A binder for this ASCH domain-containing protein faces a mixed chemical problem. The site, built largely from loops, sets a tryptophan and a leucine among arginines, lysines and acidic side chains, so a partner must cover greasy surface while accommodating the charges beside it.

The target sequence is: MLTIDMLRTAPALSIRQPWAELLISGRKDIEVRAWTDRYRGPLWIHTGTKIDDLASSRFGQGTLFTGGLIGIAELYDIRLLTRHLFHAWHSRHLDFSPFPFDKELYGWIFSKMVRLEQPCSAKGALGLYKPDLSNVPPNALEELLREWR

The starting design, a 68-residue minibinder, is: MYRIFTAENRAEAEAIAEEHGSTITEEQKAALIAEADEFPDYEAVEIDGNFYAVDDDGRFYVMLRVEE

Modelled complex:
Amino acid sequence: MLTIDMLRTAPALSIRQPWAELLISGRKDIEVRAWTDRYRGPLWIHTGTKIDDLASSRFGQGTLFTGGLIGIAELYDIRLLTRHLFHAWHSRHLDFSPFPFDKELYGWIFSKMVRLEQPCSAKGALGLYKPDLSNVPPNALEELLREWR
Amino acid sequence: MYRIFTAENRAEAEAIAEEHGSTITEEQKAALIAEADEFPDYEAVEIDGNFYAVDDDGRFYVMLRVEE
């Protein structure tokens, strides 16, 4: 069961737009990265200041929030992606890049996503980091918990 | 497998790299550069043969191969 204390201690992952929006909206549920981690559980979804314009055009994305937290997602698992899994899970990760021969890819698999009613500005970082929650009002956390159920 | 480690300063970053065998491959460099290029507030730097990303708060990041 997700609690206020868990939201206040959960790490964040920074994702470039529109990929963050595609994830939080549920259009994708696998994020592809060249690195992995042992963490599993609730994860703040942060979006940086850059926008992938080609992807935004491809997925018909309009105005996108940048530079902050947009919601929370349950990180269910992280899997090494074989060529087979990368192809089989295309509809989940939406990455149109060819499967690489020169590096390992990991699928970060999310089982649930809940959007903040109002996105909150926050500085991002590399890897899994403790986000600055100073701009997230307490009532926003309560709303996230109600929608999490 | 590759993981990203965060350090508050150079000395901590070097200690983490040393703990994990300290050899940074060209693949690890390329992977970290690709991650850092996602966010314009990071610089990729090389210090004494080791490759790091450094943010504007002075935190160091290194991508290292670890056992599963």

All structures and outcomes here are computed predictions, untested by experiment. Each candidate is made from the best design so far, called the reference, and compared with it.

The first candidate carries M1W, F39I and Y42N. The binder's Met1 rests on target Thr36 and Tyr106, Phe39 on target Ser14 and Leu126, and Tyr42 both packs against that leucine and hydrogen-bonds to its backbone. The substitutions reduce predicted affinity. No reliable binding mode emerges, possibly because two rings beside Leu126 disappear together.

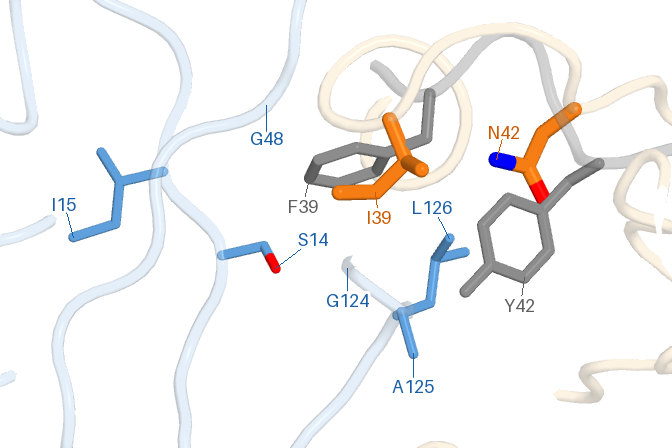
F39I and Y42N near target Ser14 and Leu126, with old side chains gray, new ones orange and target residues blue. Throughout, dashed lines are the polar contacts of just the one model drawn; only those that persist from model to model count as bonds in the text.

Y2L and A36Y alter the binder's Tyr2, whose backbone hydrogen-bonds with target Thr36, and Ala36, which grazes target Leu126. Basically, the pair pushes predicted binding nowhere, and the reference stands. Leu2 adds packing on target Trp35 and Tyr36 on Leu126, but losses elsewhere, including a salt bridge to target Arg16, may offset this.

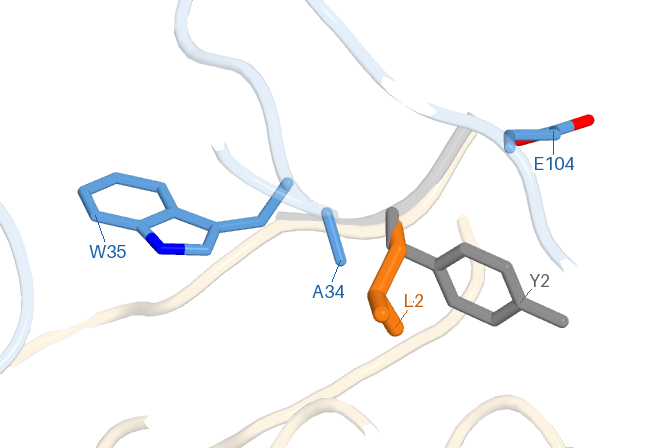
Y2L beside target Ala34, Trp35 and Glu104.

Y42F removes the binder hydroxyl from the ring that packs on and hydrogen-bonds to target Leu126. Predicted affinity is improved, and this becomes the reference. Phe42 lies against target Ala125 and Leu126, suggesting that nonpolar contact can compensate for the bond.

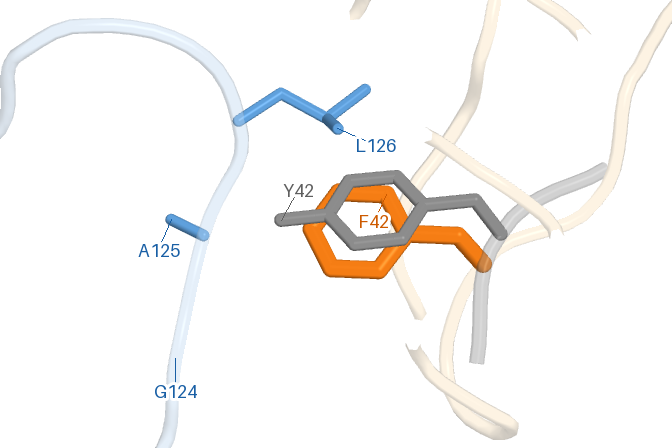
Y42F beside target Gly124, Ala125 and Leu126.

M1R, A34G and E35D come together. The binder's Met1 contacts target Thr36 and Tyr106, Ala34 brushes target Arg16, and Glu35 forms a salt bridge with target Arg33 and a hydrogen bond with target Trp35. Predicted binding is severely impaired. No dependable pose remains; a shortened acid and a helix loosened by glycine are both plausible causes.

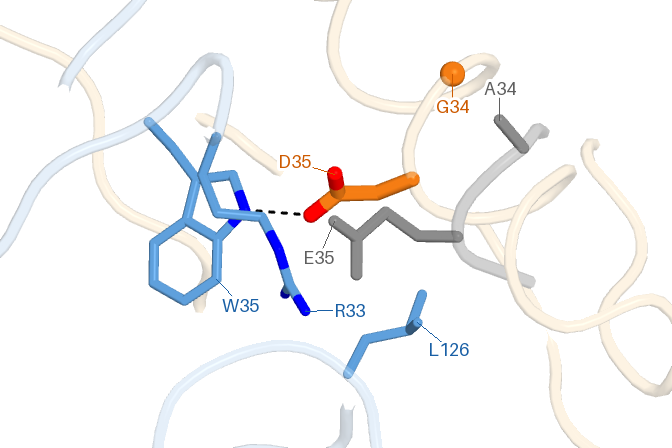
E35D and A34G near target Arg33, Trp35 and Leu126.

Y2L returns with E27D and D57E. In the reference, Tyr2 meets target Trp35 and Thr36, Glu27 lies against target Asp102 and Lys103, and Asp57 pairs with target Lys123. The substitutions enhance predicted affinity, and all three are kept. Leu2 retains its predecessor's contacts, Glu57 only skims Lys123, and Asp27 withdraws, perhaps relieving repulsion from Asp102.

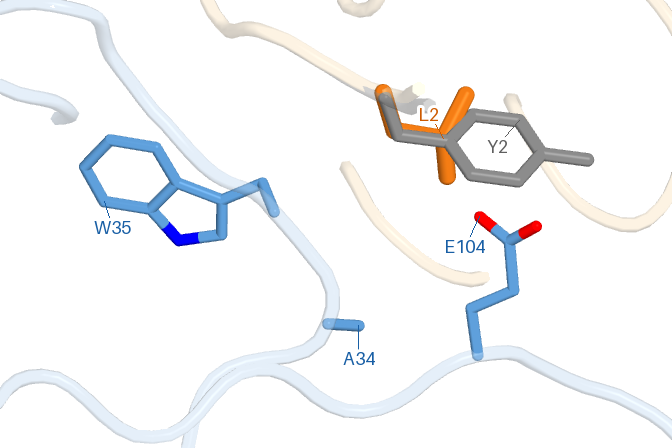
Y2L near target Ala34, Trp35 and Glu104.

Next come L2Y, E38D and F42Y. The binder's Leu2 contacts target Trp35 and Thr36, Glu38 packs and pairs with target Arg16, and Phe42 covers target Leu126. Basically, the set pushes modelled binding downward. Asp38 keeps the salt bridge and Tyr42 restores the hydrogen bond, but Tyr2 leaves Trp35 for target Glu104, and binder Asp27 nears target Asp102. Either shift could be costly.

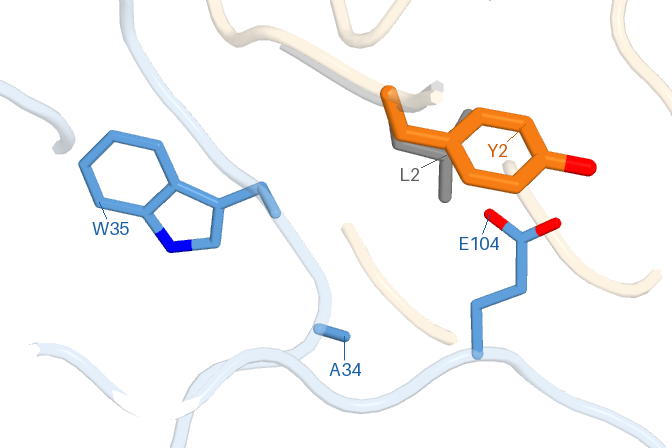
L2Y with target Ala34, Trp35 and Glu104.

L2S, E35Q and Y61V replace the binder's Leu2, on target Trp35 and Thr36; Glu35, bonded to target Arg33 and Trp35; and Tyr61, on target Leu126. Predicted affinity is compromised. The binder docks differently: Ser2 and Val61 lose steady contact, while Gln35 packs on target Trp35, Leu126 and Gly127. Lacking a charge, it cannot form the salt bridge that may hold the original orientation.

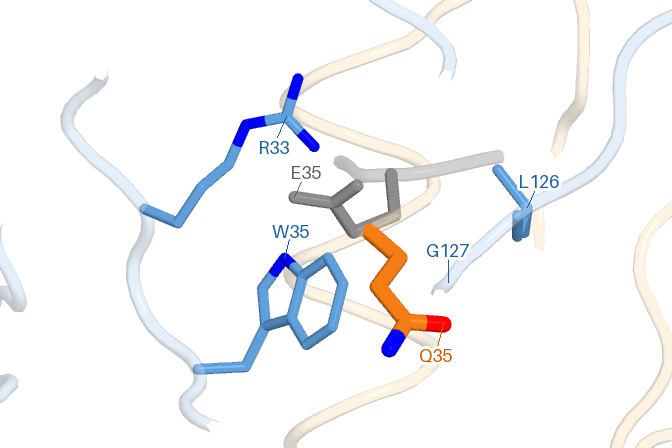
E35Q among target Arg33, Trp35, Leu126 and Gly127.

Another candidate combines T6M, E38W and E57Y. The binder's Thr6 has no lasting target contact, Glu38 pairs with target Arg16, and Glu57 skims target Lys123. Predicted binding is greatly impaired. Met6 stays clear, Trp38 lies against target Arg16 and Arg33, Tyr57 meets Lys123, and binder Phe39 loses target Gly124 and Ala125. A bulky ring seems a poor substitute for the acid facing Arg16.

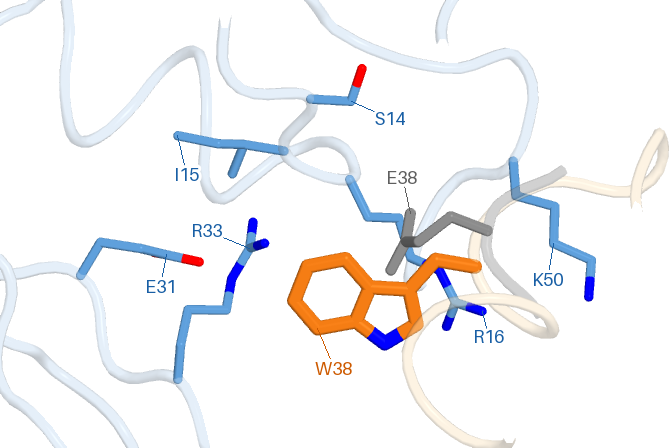
E38W near target Arg16, Arg33 and Lys50.

I4L now accompanies E38D and F42Y. The binder's Ile4 sits on target Trp35 and Gly127, Glu38 on target Arg16, and Phe42 on target Leu126. The substitutions enhance predicted affinity, giving a new reference. Leu4 and Asp38 keep the same partners, and Tyr42 bonds to the Leu126 backbone. Since E38D and F42Y fared worse alongside L2Y, the comparison points to positions 2 and 4, without separating them.

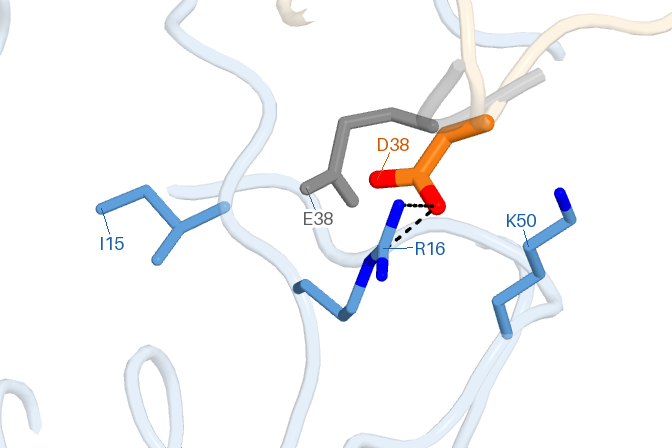
E38D near target Ile15, Arg16 and Lys50.

L4Y, E35D and D56L affect the binder's Leu4, on target Trp35 and Gly127; Glu35, bonded to target Arg33 and Trp35; and Asp56, paired with target Lys123. Basically, they push predicted binding sharply downward. Tyr4 additionally touches target Leu126, Leu56 disengages, and Asp35 retains only the Trp35 hydrogen bond. Aspartate appears too short to reach Arg33 as well.

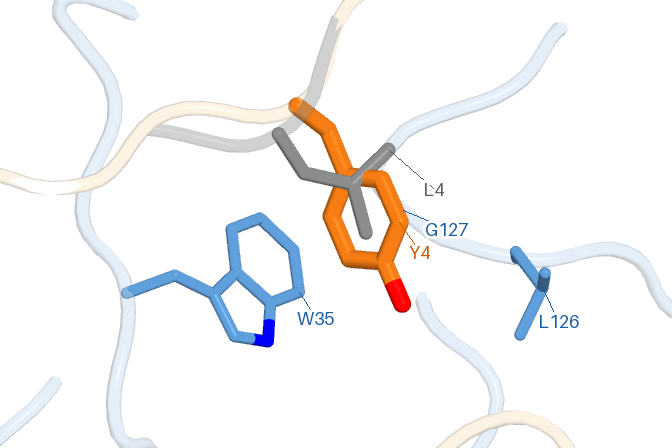
L4Y against target Trp35, Leu126 and Gly127.

L2T changes the binder's Leu2, here attached through its backbone to target Thr36. Predicted affinity is essentially unaltered, and the reference stays. Thr2 adds hydrogen bonds to target Glu104 and Tyr106, but binder Arg65 loses its salt bridge to Glu104 and Leu4 leaves target Gly127, apparently an even trade.

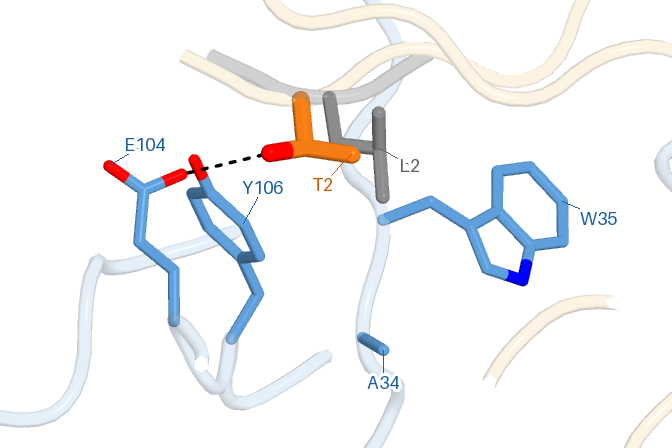
L2T near target Trp35, Glu104 and Tyr106.

L2T is then joined by D27Q and E67N. The binder's Leu2 bonds to target Thr36, whereas Asp27 and Glu67 make no steady contact. Predicted binding is improved, and all three are carried forward. Thr2 forms the same new bonds and Asn67 remains apart. Gln27 hydrogen-bonds to the backbone of target Phe101 and Asp102, and binder Thr25 and Gln28 join the interface nearby. As L2T alone is neutral, an uncharged amide beside Asp102 is a likely contributor.

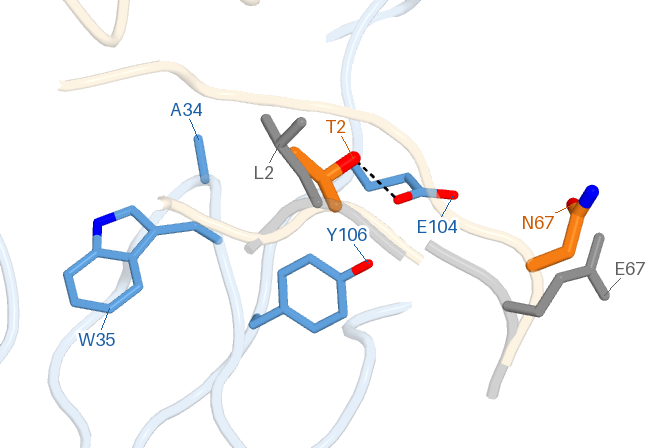
L2T and E67N, with target Trp35, Glu104 and Tyr106.

L32M replaces a binder leucine that only grazes target Leu126. The substitution reduces predicted affinity. Met32 makes no steady contact, although binder Leu4 and Gln27 gain some. The contacts do not readily explain the decline.

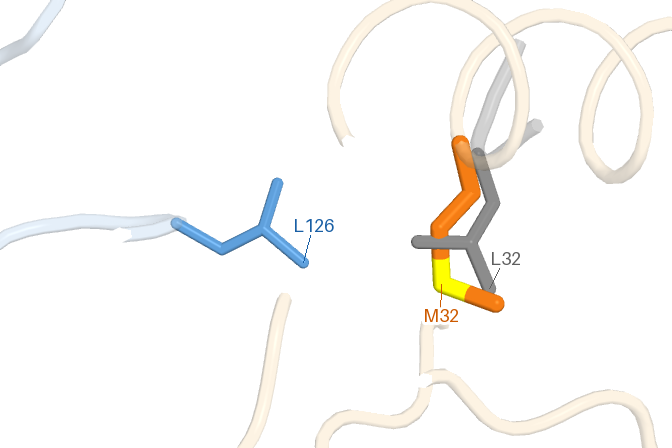
L32M near target Leu126.

L4W, Y61W and R65Y follow. The binder's Leu4 packs on target Trp35, Tyr61 packs on target Leu126, and Arg65 brushes target Glu104. Basically, the trio pushes predicted binding steeply downward. No trustworthy pose is found, perhaps because two added indoles overcrowd the nonpolar patch.

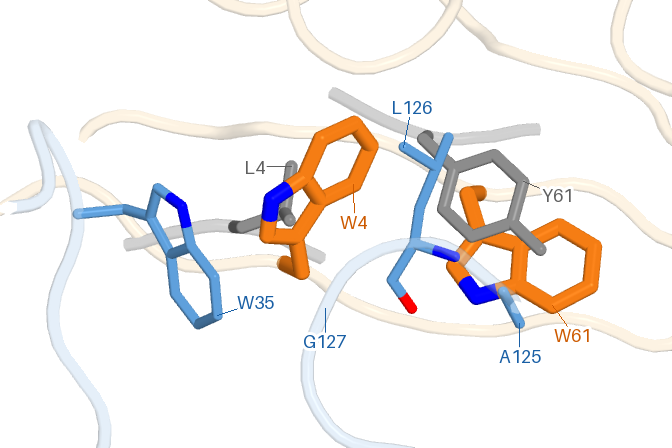
L4W and Y61W near target Trp35, Ala125, Leu126 and Gly127.

L4M, Q27E and D37V alter the binder's Leu4, on target Trp35; Gln27, bonded to target Phe101 and Asp102; and Asp37, paired with target Arg16 and Lys50. Predicted affinity is compromised. Met4 keeps its packing and Glu27 still bonds to the loop's backbone, but Val37 hardly reaches either basic residue. Lost salt bridges and renewed charge beside Asp102 may both matter.

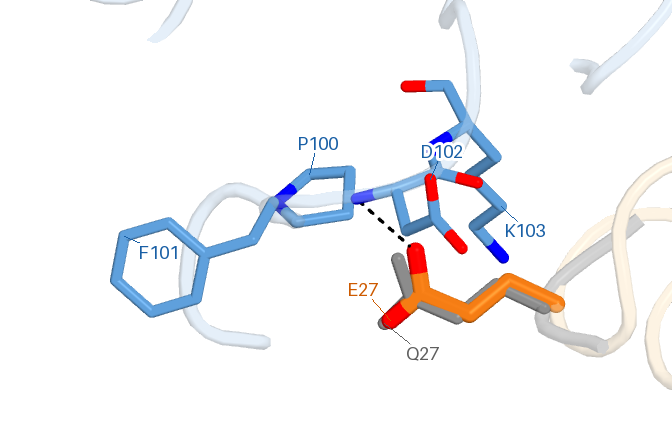
Q27E beside target Phe101, Asp102 and Lys103.

T23L and D56P change two binder loops, where Thr23 has no steady target contact and Asp56 pairs with target Lys123. Predicted binding is improved, and both are kept. Neither new residue engages the target, yet binder Leu4 and Leu32 now pack on target Leu126 and Glu35 on target Trp35, while Thr25 and Gln28 disengage. The benefit may be indirect, through loop shape or stiffness.

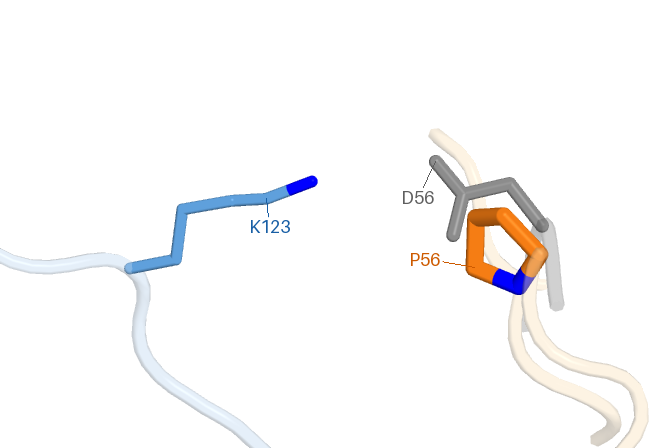
D56P near target Lys123.

This candidate is the best overall, with a confidently modelled interface and far better predicted binding than the start. It carries Y2T, I4L, T23L, E27Q, E38D, D56P, D57E and E67N, with position 42 back at tyrosine.

Its sequence is: MTRLFTAENRAEAEAIAEEHGSLITEQQKAALIAEADDFPDYEAVEIDGNFYAVDPEGRFYVMLRVNE

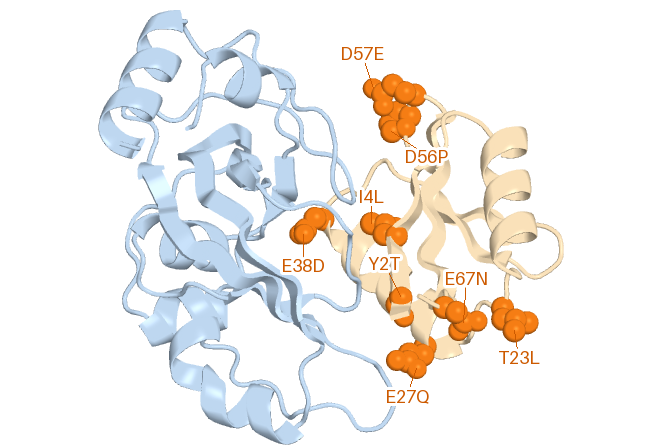
The final complex, target pale blue and binder pale orange, with side chains that differ from the start as orange spheres.

The predictions favor nonpolar cover for the target's Trp35 and Leu126, supplied by the binder's Leu4, Leu32, Phe39, Tyr61, Met63 and either tyrosine or phenylalanine at 42. Alongside, they favor binder acids facing the target's basic residues: a full-length glutamate at 35 for Arg33, aspartate at 37 for Arg16 and Lys50, and either acid at 38 for Arg16. Binder position 2 holds target Thr36 through its backbone and accepts leucine or threonine, while neutral glutamine at 27 suits the loop around target Asp102. Salt bridges to target Lys123 appear dispensable.

Although the evidence comes mostly from grouped replacements, the predictions argue against shortening or neutralizing binder Glu35, removing the charge at 37 or 38, placing a large ring at 4, or shrinking the aromatics around target Leu126. Methionine at binder position 32 is disfavored even on its own.